Editing a minibinder against an Ammoniphilus flagellar protein

The starting design is a helical minibinder of 81 residues, set against a flagellar protein from an unclassified Ammoniphilus, or possibly one domain of it. All structures and outcomes here are computed, and experiments might tell a different story.

Target: MSLSNCPECGKLYVRTRIDMCPDCVKKIEEDIAKCTSYLKSNPKSTIQDVSEATGLSVKRITKFILKKRIVLEDYPNLDYPCDRCGTLIRNNRVCVDCYQNINSLVQTFKNKNRIIK

Starting design: DYDDFLSFDDREEIKALLRMLIRVFRENGIDEERERRATRYLNFLDGSEDEEDFDEMKDDFQDFIWKSLFILADLEEALQN

Folding the sequences together gives this model.
């Protein structure tokens, strides 16, 4: 039996196949259900609209989209912010400009093992 | 589909990236909690062969790596002055 700290809330829990405590799993599922229930009735909502209706932050709703728990196909106005700069996008974690910057950093590391001083 | 460029198929490349992140955060005094998280991921990769545990952790790990790279990109930009 192994005790671990939940990465979401910090509580000690008995580690299972899921690397998150049961209370956080339940809350995530409840929050996803709030979003999907609202969107089913209001398919043209923006992410701001969903945030206001559910009480969930835009950041949290964006996580559900990125983890494919909320699928954008049926929701034409549900653009979400780029994880770095906040520009609204419909695909990927970051916008094209932020991707180009981060990819350049990663390629430099892979190519030369460079460490920024 | 460029979000997948941080593939975890090569554990040694992932470990090398984590060692670099730990060094940079320590040397610049940046976010001691993030340094500790990177160390925990590195120790996990050194000690675990259970791919089911890694698969569940993988989404959180990718988020951690992206956020750490954002910090490095900001640091690099500031140092180029």
């Amino acid at each position: 039996m192994s005790l671990s700290n939940c990465p979401e809330c910090g509580k000690l829990y008995v580690r299972t196949r899921i690397d998150m405590c049961p209370d956080c799993v339940k809350k995530i599922e409840e929050d996803i259900a709030k979003c999907t229930s609202y969107l089913k009735s209001n398919p043209k909502s923006t992410i701001q609209d969903v945030s206001e209706a559910t009480g969930l932050s835009v950041k949290r709703i964006t996580k559900f989209i990125l983890k494919k728990r909320i699928v954008l196909e049926d929701y034409p106005n549900l653009d979400y912010p780029c994880d770095r700069c906040g520009t609204l996008i419909r695909n990927n974690r970051v916008c094209v400009d932020c991707y180009q910057n981060i990819n350049s950093l990663v390629q430099t590391f892979k190519n030369k093992n460079r460490i920024i001083k | 589909d460029y979000d997948d460029f941080l593939s975890f198929d090569d554990r040694e490349e992932i470990k090398a990236l984590l060692r670099m992140l730990i060094r940079v955060f320590r040397e610049n005094g940046i976010d001691e909690e993030r340094e500790r998280r990177a160390t925990r991921y590195l120790n996990f990769l050194d000690g675990s062969e259970d791919e089911e545990d890694f698969d569940e952790m993988k989404d959180d790990f990718q988020d951690f790596i992206w956020k750490s790279l954002f910090i490095l990109a900001d640091l690099e930009e500031a140092l180029q002055n």

The binder's third helix lays Trp66, Leu69, Phe70 and Leu72 against a largely hydrophobic target surface that includes Val94, Ile102, Leu105 and Val106, with salt bridges around it. Its first helix reaches the target's Phe109 and Lys110, and its N-terminal loop runs past the target's Asn92 and Tyr99. Each step edits the binder and is compared with the running best, initially this design.

Step 1 is E13L/L17F, in the first helix. Glu13 forms a salt bridge with the target's Lys110, and Leu17 rests against the target's Phe109. The variant ranks far worse and is dropped. It has no reliable pose, so any reason is a guess: the larger ring may fit poorly beside Phe109, though the two edits cannot be separated.

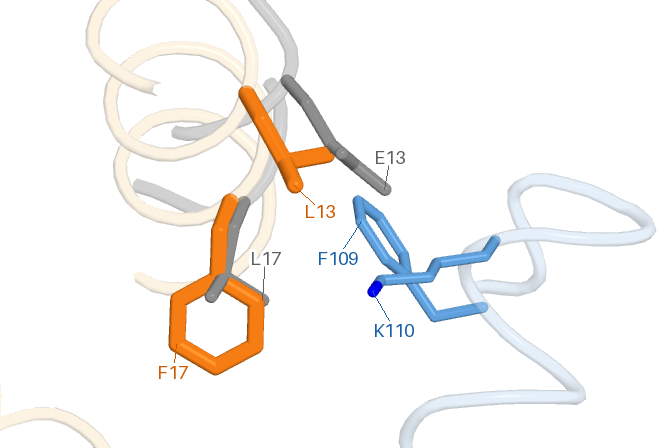
E13L/L17F laid onto the earlier pose, with old side chains in gray, new ones in orange and the target's Phe109 and Lys110 in blue. Each close-up shows one of several predicted models, with close polar atoms joined by dashes; only those that persist from model to model count as bonds in the text.

Step 2, E52D/F70I, moves to the third helix. Glu52 pairs with the target's Arg17, while Phe70 lies against the target's Asp83, Arg84, Val94 and Ile102. Predicted binding is essentially unchanged, and the starting design stays. Asp52 finds no steady partner, and Ile70 keeps only Asp83 and Arg84. The binder's Lys67 loses its bridge to Asp83, but its Glu77 gains one to Arg84, which may offset some of the losses.

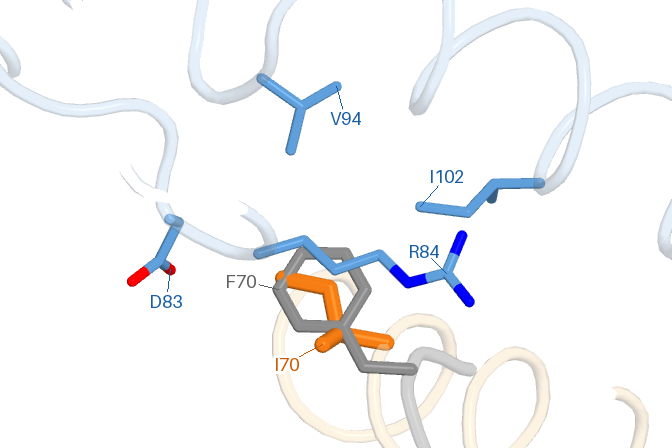
F70I with the target's Asp83, Arg84, Val94 and Ile102.

In step 3, R23Y/W66I, the first edit replaces an arginine with no lasting target contact, and the second a tryptophan nestled against the target's Arg93, Val94 and Ile102. Predicted binding is reduced, so neither is kept. The complex is too uncertain to read, but isoleucine plausibly cannot cover the surface that the broad indole does.

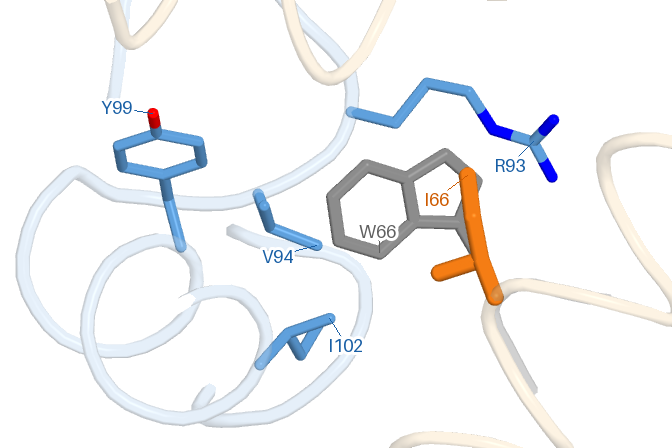
W66I with the target's Arg93, Val94, Tyr99 and Ile102.

Step 4 tries L69M/D74E. Leu69 sits on the target's Ile102 and Val106, and Asp74 pairs with the target's Arg84. This variant is expected to be a much weaker binder and is set aside. No dependable pose emerges. Both edits preserve the general chemistry while lengthening the side chain, so shape and reach may matter at one or both sites.

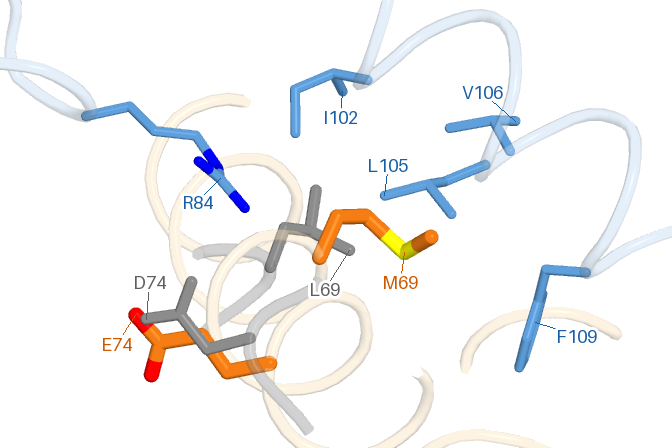
L69M/D74E with the target's Arg84, Ile102, Leu105, Val106 and Phe109.

Step 5, R23F/A73I, returns to the noncontacting Arg23 and also changes Ala73, which only grazes the target's Arg84, Asn101, Ile102 and Leu105. It ranks worse and is not carried forward. The binder cannot be placed with confidence. Isoleucine could crowd the helix against the target, although an aromatic at 23 is also common to this step and step 3.

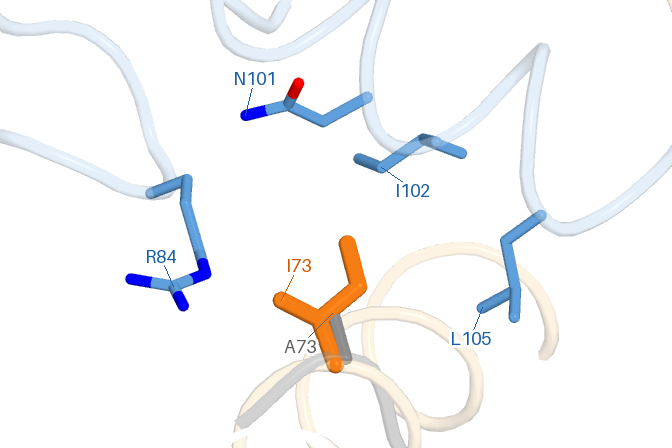
A73I with the target's Arg84, Asn101, Ile102 and Leu105.

Step 6 is E56M/F70W. Glu56 brushes the target's Arg17, Ile18 and Asp19, and Phe70 occupies its site between the target's Arg84 and Ile102. Predicted binding is much weaker, leaving the starting design in place. With no trustworthy pose, I can only suggest that tryptophan is too bulky for a site that accepts phenylalanine and isoleucine; Met56 may contribute too.

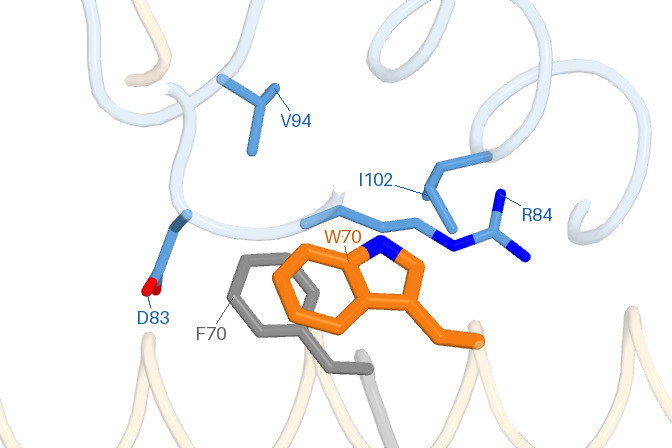
F70W with the target's Asp83, Arg84, Val94 and Ile102.

Step 7 brings Y2M/E13P. Tyr2 lies against the target's Asn92 and Tyr99 and hydrogen-bonds to Asn92 and the Val94 backbone, while Glu13 holds its bridge to the target's Lys110. The variant ranks about the same and is not adopted. Met2 packs against Asn92, Val94 and Tyr99 without the hydrogen bonds, and Pro13 has no steady contact. The Lys110 bridge thus looks dispensable, which shifts suspicion in step 1 toward Phe17.

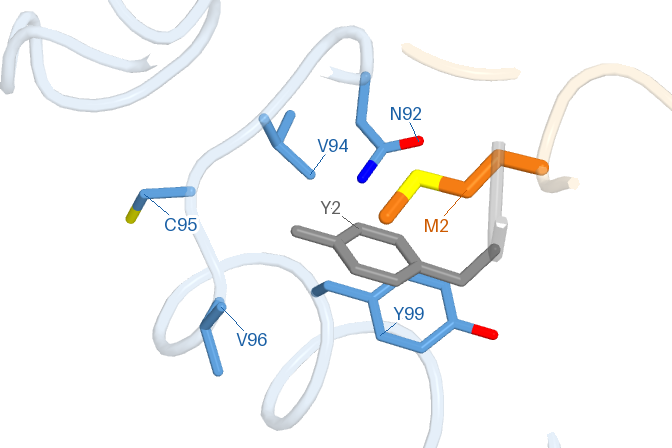
Y2M with the target's Asn92, Val94, Cys95, Val96 and Tyr99.

Step 8, L17W/F70S, alters the leucine on the target's Phe109 and the phenylalanine on its Val94 and Ile102. Predicted binding is greatly reduced, and both edits are discarded. The pose is again unreliable. Serine would offer little hydrophobic cover at 70, and a large ring at 17 echoes step 1, so either could be responsible.

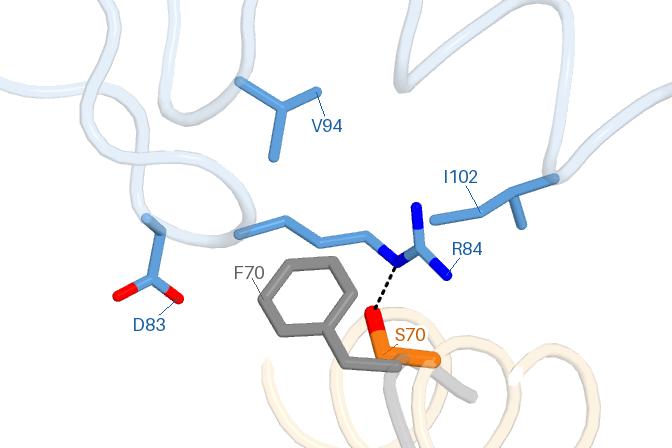
F70S with the target's Asp83, Arg84, Val94 and Ile102.

Step 9 is F5K/L75Y. Phe5, in the N-terminal loop, packs against the target's Tyr99 and Val106; Leu75, in the third helix, makes no steady contact. Predicted binding is improved, and this becomes the running best. Lys5 only skims Tyr99, Tyr75 reaches the target's Ile116, and the pose shifts. The binder's Tyr2 picks up Val96, and its Val24 and Leu72 meet Phe109 as Leu17 leaves it. The gain probably reflects this reseating, which cannot be assigned to either edit alone.

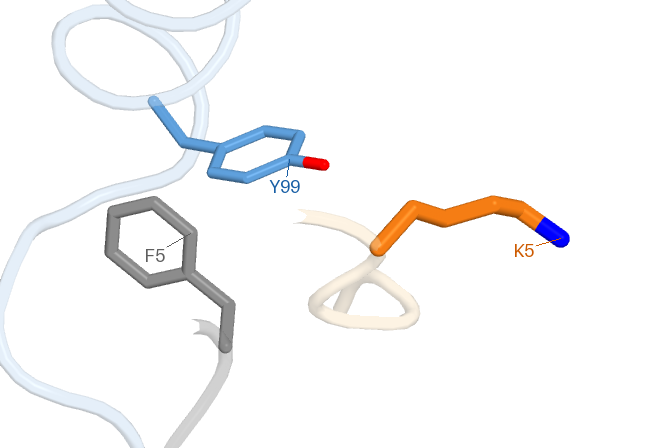
F5K beside the target's Tyr99, with the old binder laid onto the new pose.

Step 10 adds Y2F/E76R to that design. Tyr2 now contacts the target's Asn92, Val94, Val96 and Tyr99, and Glu76 leans on the target's Leu105. Predicted binding is about unchanged, so the running best stands. Phe2 keeps most of the packing, trading the hydrogen bond to Val94 for one from its own backbone to Tyr99. Arg76 still lies on Leu105, and the binder's Glu77 hydrogen-bonds to Asn101. As in step 7, packing seems to count for more at position 2 than the hydroxyl does.

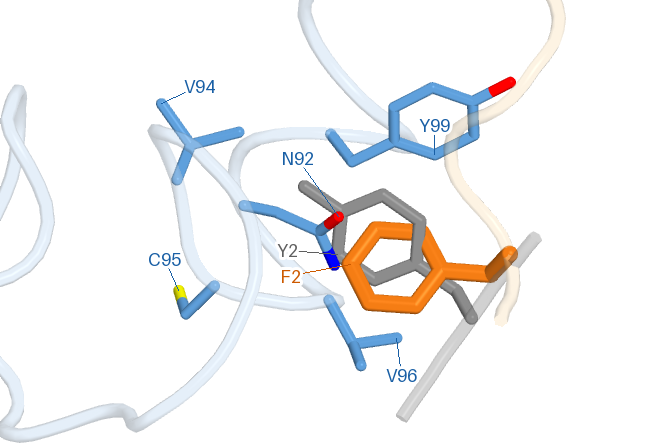
Y2F with the target's Asn92, Val94, Cys95, Val96 and Tyr99.

In step 11, D3H/V24L, Asp3 starts in glancing contact with the target's Tyr99 and Val24 against its Phe109. The result ranks worse and is dropped. His3 has no steady contact, while Leu24 stays on Phe109. The binder's Leu6 and Trp66 gain contacts with Tyr99, and its Tyr2 loses Val96. These mixed changes do not clearly explain the decline.

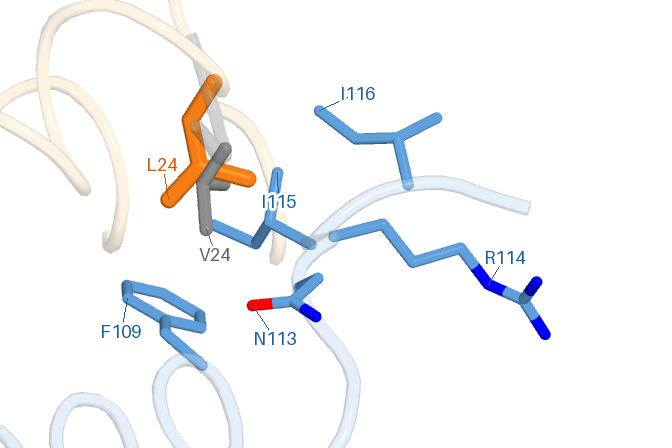
V24L with the target's Phe109, Asn113, Arg114, Ile115 and Ile116.

Step 12 combines Y2M/W66V, replacing the tyrosine beside the target's Val96 and Tyr99 and the tryptophan on its Arg93, Val94 and Ile102. The variant is expected to be a far weaker binder and is not kept. No credible pose remains. Since Met2 was tolerated in step 7, albeit before the pose shifted, losing the indole is the likelier cause, consistent with step 3.

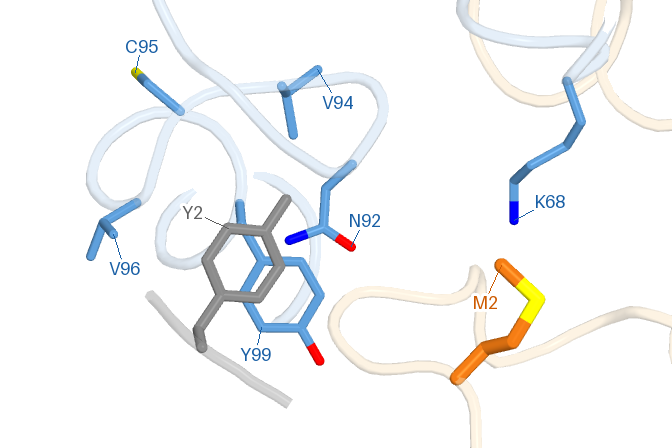
Y2M laid onto the earlier pose, with the target's Lys68, Asn92, Val94, Cys95, Val96 and Tyr99.

Step 13 is M20E/E56R. Met20 lies on the target's Phe109, and Glu56 now rests against the target's Arg17. Predicted binding is much stronger, making this the running best. Glu20 still packs against Phe109, while Arg56 meets the target's Asp19 despite the like charge of Arg15 nearby. The pose shifts again, bringing the binder's Asp4 onto Tyr99, Phe8 onto Val106 and Leu21 onto Phe109. Arginine may suit the acidic Asp19, and the wider packing probably helps, but the credit belongs to the pair.

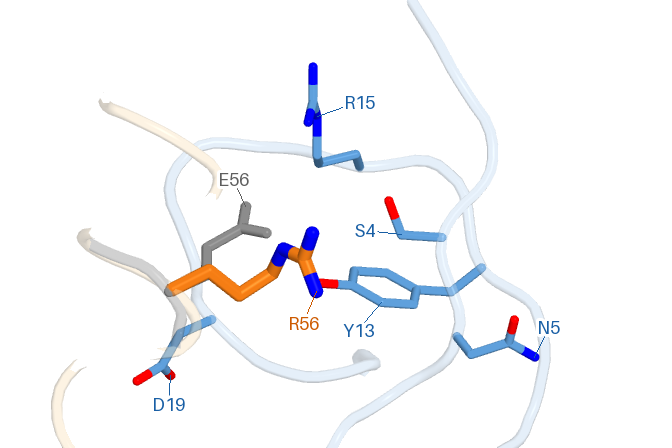
E56R with the target's Ser4, Asn5, Tyr13, Arg15 and Asp19, the old binder laid onto the new pose.

Step 14 applies E52H/E77I to this design. Glu52 just reaches the target's Arg15, and Glu77 forms a salt bridge with its Arg84. It ranks far worse, and the running best holds. His52 has no steady contact and Ile77 merely grazes Arg84. The binder's loop also loses the contacts of Asp1 with Asn91 and of Asp4 and Lys5 with Tyr99. Removing acids beside target arginines likely costs electrostatic attraction, though it does not directly explain the changes in the loop.

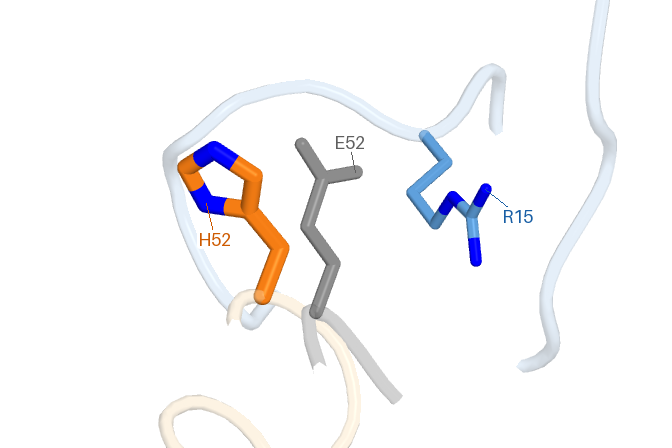
E52H with the target's Arg15.

Step 15, A73L/E76Q, changes two light contacts: Ala73 near the target's Arg84, Ile102 and Leu105, and Glu76 near Leu105. Predicted binding is weaker, so the edits are left behind. Leu73 packs against all of these and Asn101, Gln76 hydrogen-bonds to the target's Ile115 backbone, and the binder's Tyr2 bonds to the Cys95 backbone. However, the binder's Asp4 and Lys5 leave Tyr99, and its Asp50 loses a bridge to Arg15. Extra bulk at 73 may unseat distant contacts, which would fit step 5.

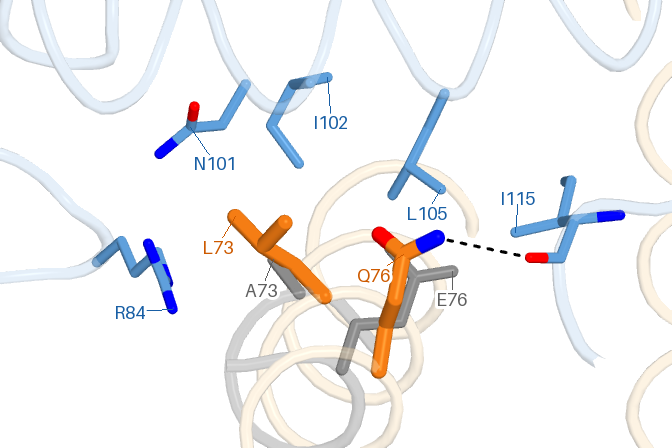
A73L/E76Q with the target's Arg84, Asn101, Ile102, Leu105 and Ile115.

Step 16 is M57A/E76L. Met57 has no steady target contact, and Glu76 lightly touches the target's Leu105. The variant ranks worse and is not retained. Ala57 stays clear of the target and Leu76 packs against its Ile115 and Ile116, but the bridge from the binder's Asp50 to Arg15 is lost again. That loss may outweigh the new packing, or trimming Met57 may loosen the binder's own fold.

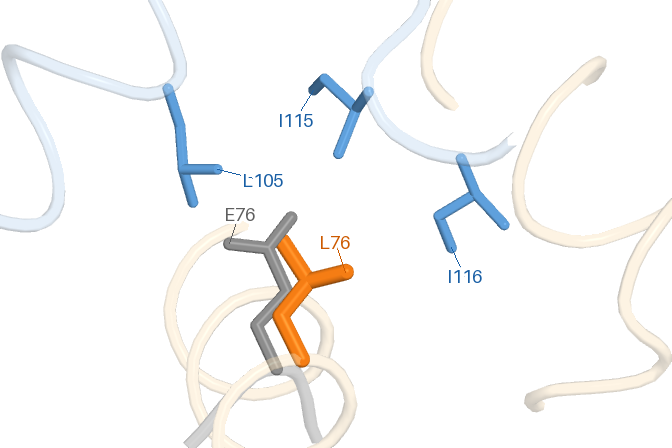
E76L with the target's Leu105, Ile115 and Ile116.

The best design overall is the one from step 13, carrying F5K/M20E/E56R/L75Y. It ranks far better than the start, and its interface is predicted with confidence.

Final design: DYDDKLSFDDREEIKALLRELIRVFRENGIDEERERRATRYLNFLDGSEDEEDFDRMKDDFQDFIWKSLFILADYEEALQN

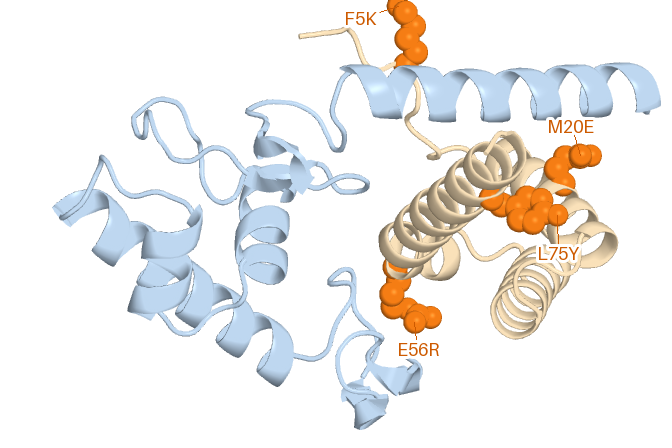
The final complex, with the target in pale blue, the binder in pale orange and side chains that differ from the start as orange spheres.

For this target, the predictions favor a closely fitted hydrophobic stripe on the binder's third helix: a broad aromatic at 66, leucines at 69 and 72, a medium-sized hydrophobe at 70 and a small residue at 73, facing the target's Val94, Ile102, Leu105 and Val106. The binder's Glu20, Leu21, Val24 and Leu72 gather around the target's Phe109. Its N-terminal loop covers the target's Tyr99 and Val106 through Tyr2, Leu6 and Phe8, with phenylalanine or methionine also tolerated at 2 in earlier designs.

Around that core, the favored design sets binder acids against target bases: 50 and 53 at Arg15, 59 at Lys67, 63 at Arg93, and 74 and 77 at Arg84. The binder's Arg56 and Lys67 face the target's Asp19 and Asp83. Since every edit came in a pair, the cautions are inferences, but the predictions argue against shrinking Trp66, placing tryptophan or serine at 70, enlarging 17 or 73, and removing the acids at 52 and 77 together. New local contacts are not enough to improve predicted binding when others are lost elsewhere.